# Substitutions in a nanobody against a snake toxin-like domain

The target was a snake toxin/toxin-like domain-containing protein from Cyprinodontiformes.

Target sequence, possibly a single domain of the protein: MRTVILAVLVFLLISQNEALRCYCGGKRRCSSSIETCVGSDSVCISASFYGVPNPFYFKGCYRERDCRTVNYPGISSASCCHSDLCNR

Starting nanobody, numbered sequentially along the chain: QVQLQESGGGLVQAGGSLRLSCAASGSISSFVQIGWYRQAPGKEREFVAAIFGNGTTAYRDSVKGRFTISRDNAKNTVYLQMNSLKPEDTAVYYCAALAFGGTRADTYWGQGTQVTVSS

All structures and outcomes described here were predicted by computation, and none was measured.

1. The first round made Asp106Glu in the nanobody's CDR3, where the aspartate only grazed target Tyr62. In summary, the prediction was a large improvement, and the variant became the current lead. The glutamate lay at the fringe of target Tyr62 and Arg63, while neighbouring binder Ala105 came to rest against Tyr62. A longer acidic side chain may have better complemented the arginine's positive charge, although such light contacts hardly explained the size of the gain.

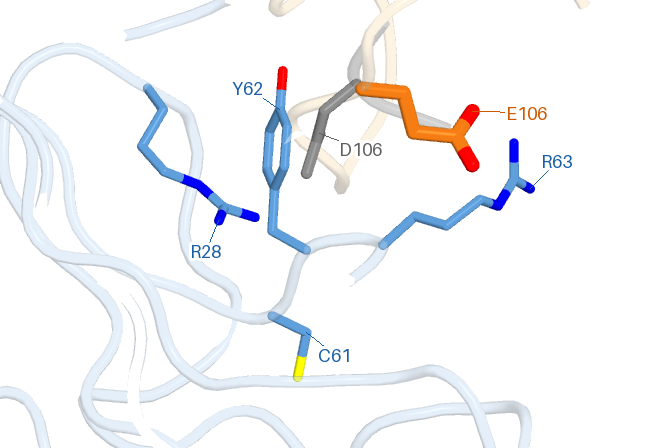
Asp106Glu near target Tyr62 and Arg63, with the old side chain in gray, the new one in orange and target residues in blue. These views use one predicted model apiece and draw its polar contacts as dashes; the description keeps to bonds found in a majority of the models.

2. Thr107Ser removed a methyl group from a CDR3 residue that hydrogen-bonded to target Tyr62 and Thr69 and lay against Asp66 and Thr69. What it did, in essence, was reduce predicted binding sharply. Serine kept the side-chain bond to Tyr62 and the contact with Asp66, but lost Thr69 and the backbone bond to Tyr62. The methyl probably both filled space and oriented the hydroxyl. Threonine was retained.

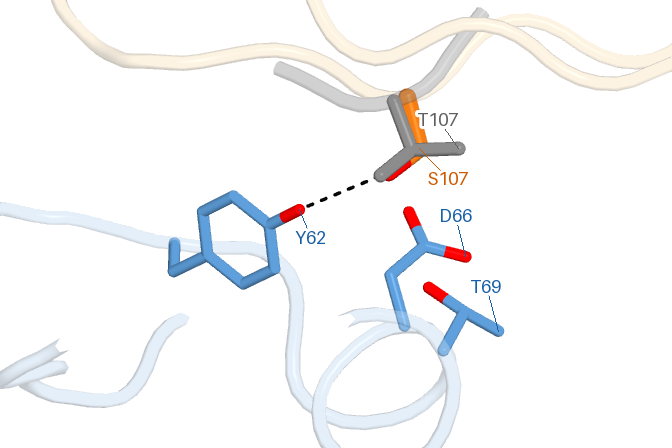
Thr107Ser with target Tyr62, Asp66 and Thr69.

3. Asn54Ser shortened a CDR2 residue that rested on target Pro53. Under this substitution, modelled binding was better, and the variant became the current lead. Serine still met Pro53, and binder Thr56 now reached target Ile75. The smaller side chain may have let the loop settle closer to this nonpolar patch.

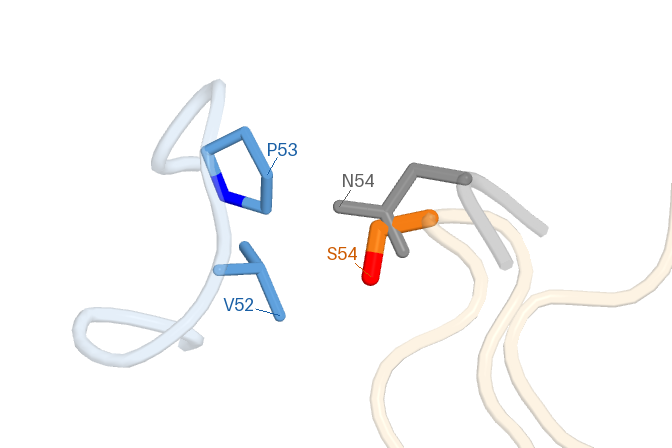
Asn54Ser beside target Val52 and Pro53.

4. Leu98Tyr and Gly102Asp were made together in CDR3. The leucine sat among target Phe49, Phe58, Tyr62 and Val70, whereas the glycine only brushed target Arg29. By the calculations, the pair appeared to compromise binding severely, and it was dropped. The nanobody could not be placed reliably on the target, so no new contacts could be read. Crowding by tyrosine or lost flexibility at the glycine could have been responsible, but the effects were not separated.

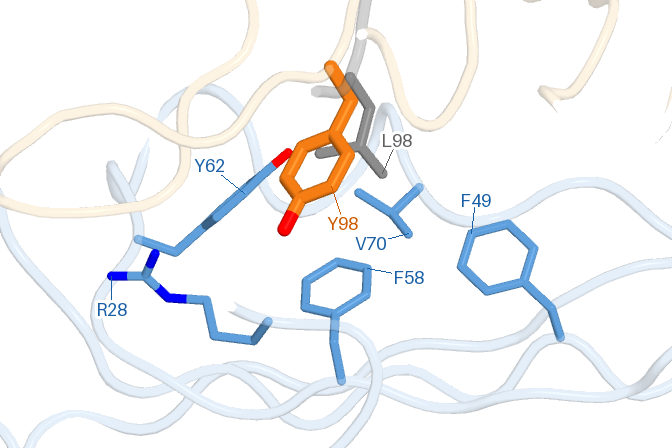
The site of Leu98Tyr, with target Phe49, Phe58, Tyr62 and Val70.

5. Val32Ile enlarged a CDR1 side chain that touched target Phe49 and Phe56. The computed result amounted to a setback, and valine stayed. Isoleucine kept both partners and also reached target Phe58, so the contacts alone did not account for the decline. The extra carbon may have been awkward to accommodate among the rings.

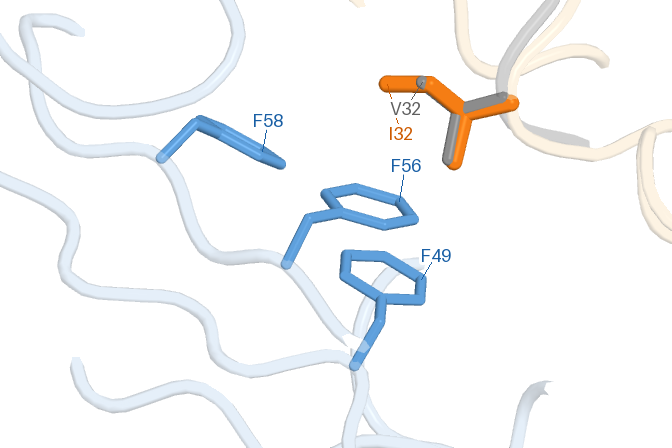
Val32Ile against target Phe49, Phe56 and Phe58.

6. Phe100His altered a CDR3 ring that lay against target Lys27, Arg28, Phe56 and Phe58. Its basic effect was to weaken predicted binding greatly, and the current lead stood. Histidine stayed beside Lys27 and Arg28, and its backbone bonded to Arg28, but it left both target phenylalanines. Binder Thr107 also lost some of its hold. New hydrogen bonds apparently could not repay the lost nonpolar contact.

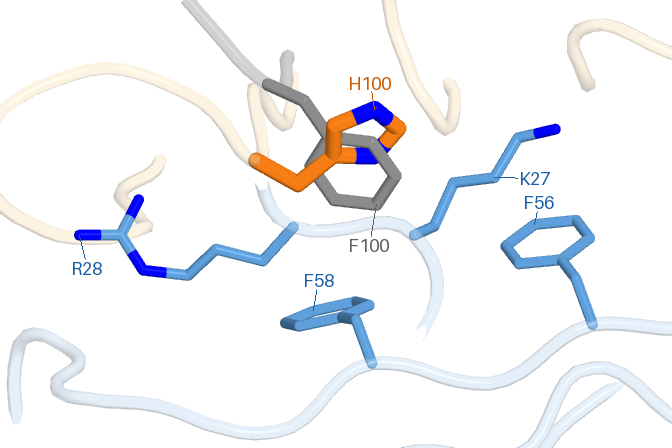
Phe100His with target Lys27, Arg28, Phe56 and Phe58.

7. Leu98Phe put an aromatic ring in place of the CDR3 leucine that nestled among target Phe49, Phe58, Tyr62 and Val70. With this change, expected binding was far worse, and leucine was kept. Phenylalanine met the aromatic residues but not Val70, and binder Val32 parted from target Phe49. Since the side chain remained hydrophobic, its size and flat shape were the likely difficulty.

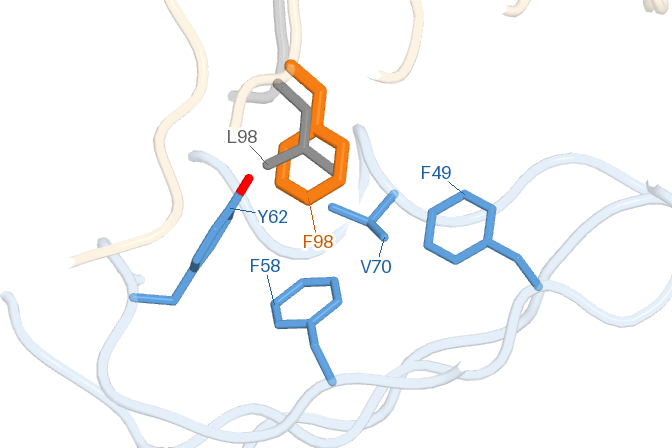
Leu98Phe among target Phe49, Phe58, Tyr62 and Val70.

8. Phe100Tyr added a hydroxyl to the CDR3 ring that contacted target Lys27, Arg28, Phe56 and Phe58. According to the model, it appeared to impair binding badly, and it was not adopted. Tyrosine bonded to the backbone of Lys27 but lost Phe56. Contacts also shifted in CDR2, where binder Ser54 left target Pro53. Accommodating the hydroxyl may have moved the nanobody away from a better overall fit.

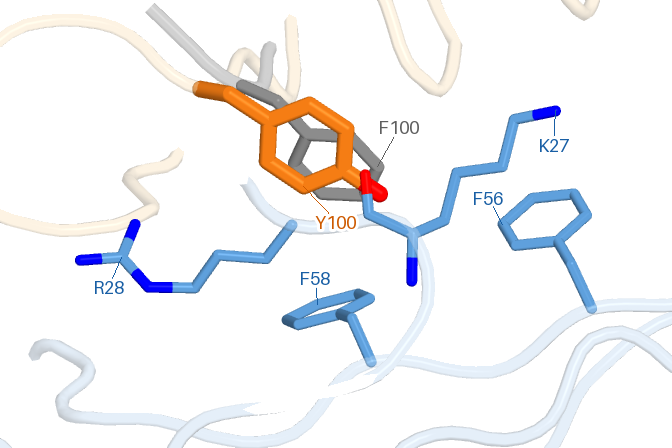
Phe100Tyr beside target Lys27, Arg28, Phe56 and Phe58.

9. Phe100Arg was combined with Thr107Asn. The phenylalanine spanned target Lys27, Arg28, Phe56 and Phe58, and the threonine engaged target Tyr62, Asp66 and Thr69. The predicted verdict was a major setback, and neither was kept. No dependable bound arrangement emerged. Arginine could have been repelled by the target's basic loop, and asparagine could have disturbed the threonine's hydrogen bonds, but neither was tested alone.

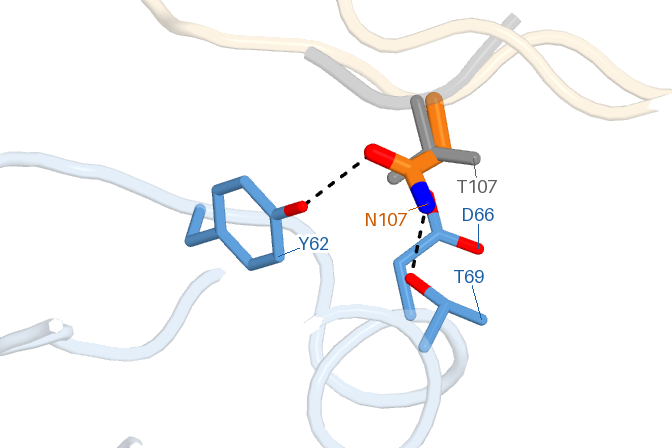
The site of Thr107Asn, with target Tyr62, Asp66 and Thr69.

10. Thr107Ile kept the branching of the CDR3 threonine but removed the hydroxyl that bonded to target Tyr62 and Thr69. What this did was lower computed binding steeply, leaving the current lead in place. Isoleucine touched target Tyr62, Asp66 and Thr69 without hydrogen-bonding to them. Together with the serine variant, this suggested that the site needed both the hydroxyl and the methyl of threonine.

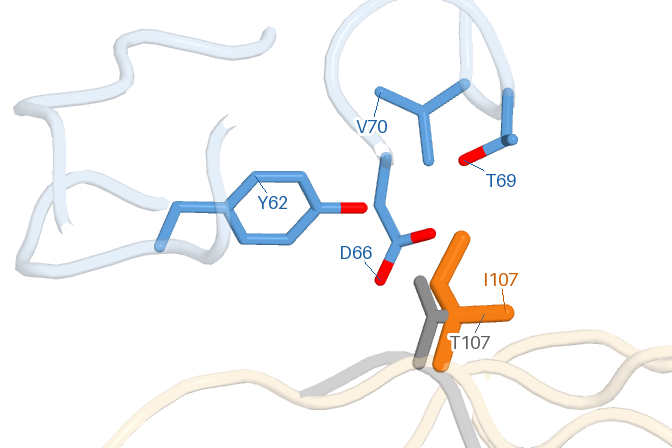
Thr107Ile with target Tyr62, Asp66, Thr69 and Val70.

11. Leu98Trp brought the largest side chain to the position surrounded by target Phe49, Phe58, Tyr62 and Val70. Under it, predicted binding was much poorer, and leucine again remained. Tryptophan retained all these partners and bonded to Tyr62. However, binder Thr107 lost its backbone bond to that tyrosine, and binder Val32 lost target Phe49. Like phenylalanine, the larger ring seemed to fit only at its neighbours' expense.

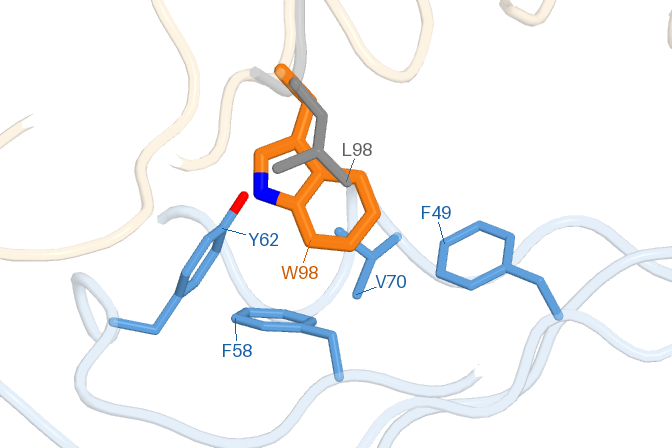
Leu98Trp among target Phe49, Phe58, Tyr62 and Val70.

12. Gln33Pro in CDR1 accompanied Phe100Leu in CDR3. The glutamine bonded to the backbone of target Thr69 and lay on Tyr72, while the phenylalanine met target Lys27, Arg28, Phe56 and Phe58. By the calculations, the pair appeared to strengthen binding, and both entered the current lead. Proline kept Tyr72, and binder Tyr37 exchanged its bond to that residue for one to the Thr69 backbone. Leucine gave up Phe56 but held Lys27 and Phe58, and its backbone bonded to target Arg28 and the backbone of Arg29. Proline may have stiffened CDR1, and leucine may have let CDR3 approach the basic loop while keeping nonpolar contact. Neither could be credited alone.

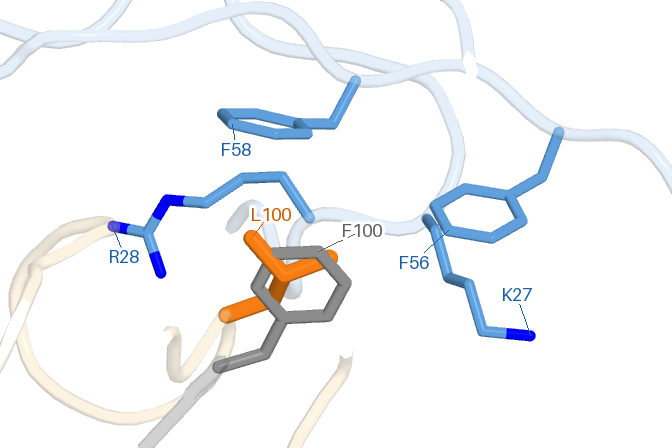
Phe100Leu with target Lys27, Arg28, Phe56 and Phe58.

13. Phe52Met replaced a CDR2 ring that touched target Phe49, Val52, Tyr72 and Ile75. In sum, the change was predicted to be neutral, and phenylalanine stayed. Methionine traded Tyr72 for target Phe56 and kept the other partners. A flexible hydrophobic chain apparently covered this surface about as well as a ring.

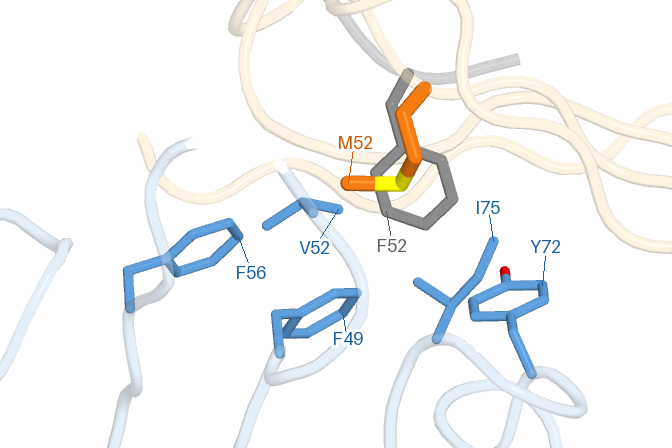
Phe52Met against target Phe49, Val52, Phe56, Tyr72 and Ile75.

14. Ala105Asp introduced a charge where a CDR3 methyl group rested on target Phe58 and Tyr62. Its net effect was to cut modelled binding heavily, and alanine was retained. Aspartate formed a salt bridge with target Arg28 and a backbone bond with target Cys61, but left Phe58. Binder Leu100 and Gly102 lost their backbone bonds to target Arg29 and Arg28, respectively. The salt bridge may have disrupted a better arrangement, and stripping water from a carboxylate was probably costly.

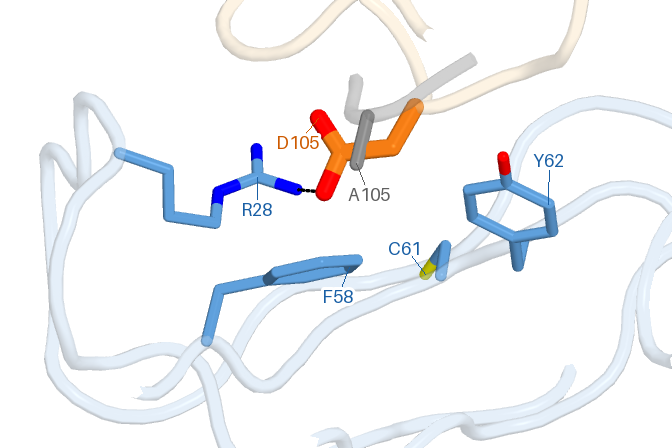
Ala105Asp with target Arg28, Phe58, Cys61 and Tyr62.

15. Thr56Leu and Ala58Val added nonpolar bulk to CDR2, where threonine touched target Val52 and alanine scarcely reached target Ile75. Under the pair, expected binding was essentially unaffected, and the current lead was unchanged. Both new residues met Ile75, and leucine kept Val52, but binder Val32 lost target Phe49 and Phe56. Gains in one loop may have cancelled losses in another.

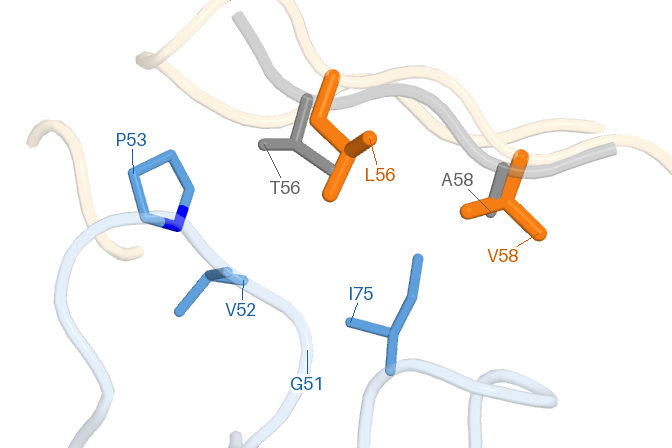
Thr56Leu and Ala58Val near target Val52, Pro53 and Ile75.

16. Val32Trp in CDR1 was paired with Ala50Met in CDR2. The valine lay against target Phe49 and Phe56, and the alanine against target Tyr72. As modelled, the combination appeared to weaken binding greatly, and it was set aside. Tryptophan found no consistent partner on the target. Methionine kept Tyr72, but binder Pro33 lost it. Either side chain could have been too large for its site.

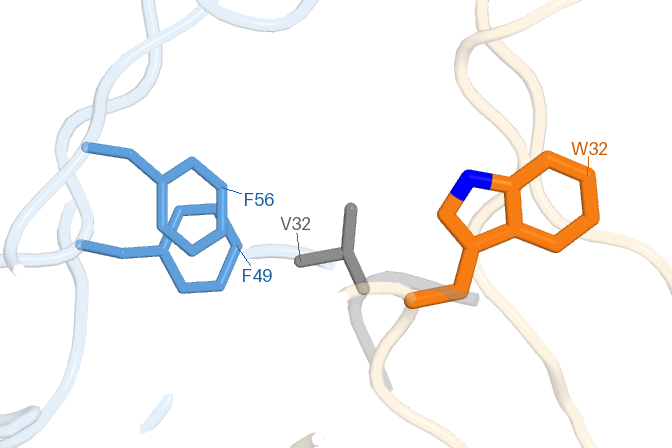
Val32Trp with target Phe49 and Phe56.

17. Thr56Gly removed the CDR2 side chain that leaned on target Val52. The prediction, in short, was a setback, and threonine was kept. Glycine made no lasting contact, binder Val32 left target Phe49 and Phe56, and binder Ala105 left target Phe58. Lost packing and a more mobile loop were plausible causes.

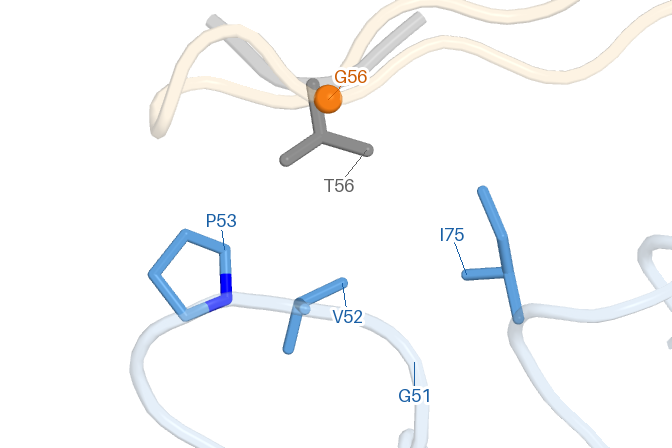
Thr56Gly near target Gly51, Val52, Pro53 and Ile75.

The best design was the lead from round 12, carrying Gln33Pro, Asn54Ser, Phe100Leu and Asp106Glu. Its predicted binding was far better than that of the starting nanobody, and its interface was modelled with confidence.

Final sequence: QVQLQESGGGLVQAGGSLRLSCAASGSISSFVPIGWYRQAPGKEREFVAAIFGSGTTAYRDSVKGRFTISRDNAKNTVYLQMNSLKPEDTAVYYCAALALGGTRAETYWGQGTQVTVSS

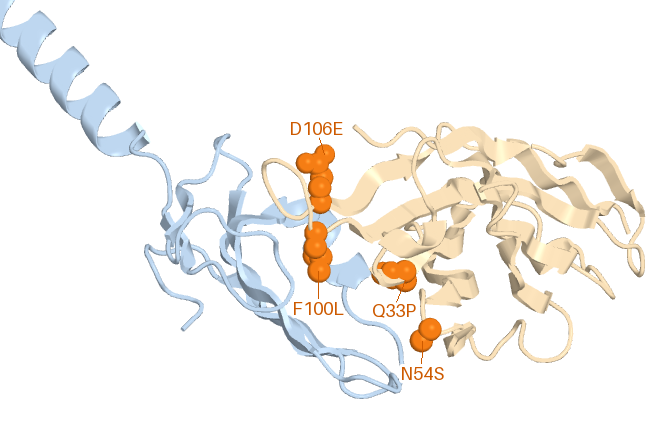
The whole final complex, with the target in pale blue, the binder in pale orange and side chains that differ from the start as orange spheres.

The predictions favored a binder that met the target's aromatic surface of Phe49, Phe56, Phe58 and Tyr62 with compact aliphatic side chains, namely binder Val32, Leu98 and Ala105. Beside them, they favored threonine at binder position 107, bonded to target Tyr62 and Thr69. Position 100 did best with a nonpolar residue, and leucine, in company with Pro33, went with CDR3 backbone bonds to target Arg28 and Arg29. Glutamate was preferred to aspartate at 106. Binder framework residues Tyr37, Glu44, Phe47 and Trp109 engaged the target from Asp66 to Pro73, but were never varied.

CDR2 was more permissive in the predictions. It accepted phenylalanine or methionine at 52, did better with serine than asparagine at 54, and tolerated leucine at 56 together with valine at 58, though it fared worse with glycine at 56. Elsewhere in the binder, the predictions disfavored aromatic rings at 98, added bulk at 32, polar rings at 100, aspartate at 105 and every replacement tried at 107. An added hydrogen bond or salt bridge generally brought no predicted benefit when it came at the expense of the surrounding fit.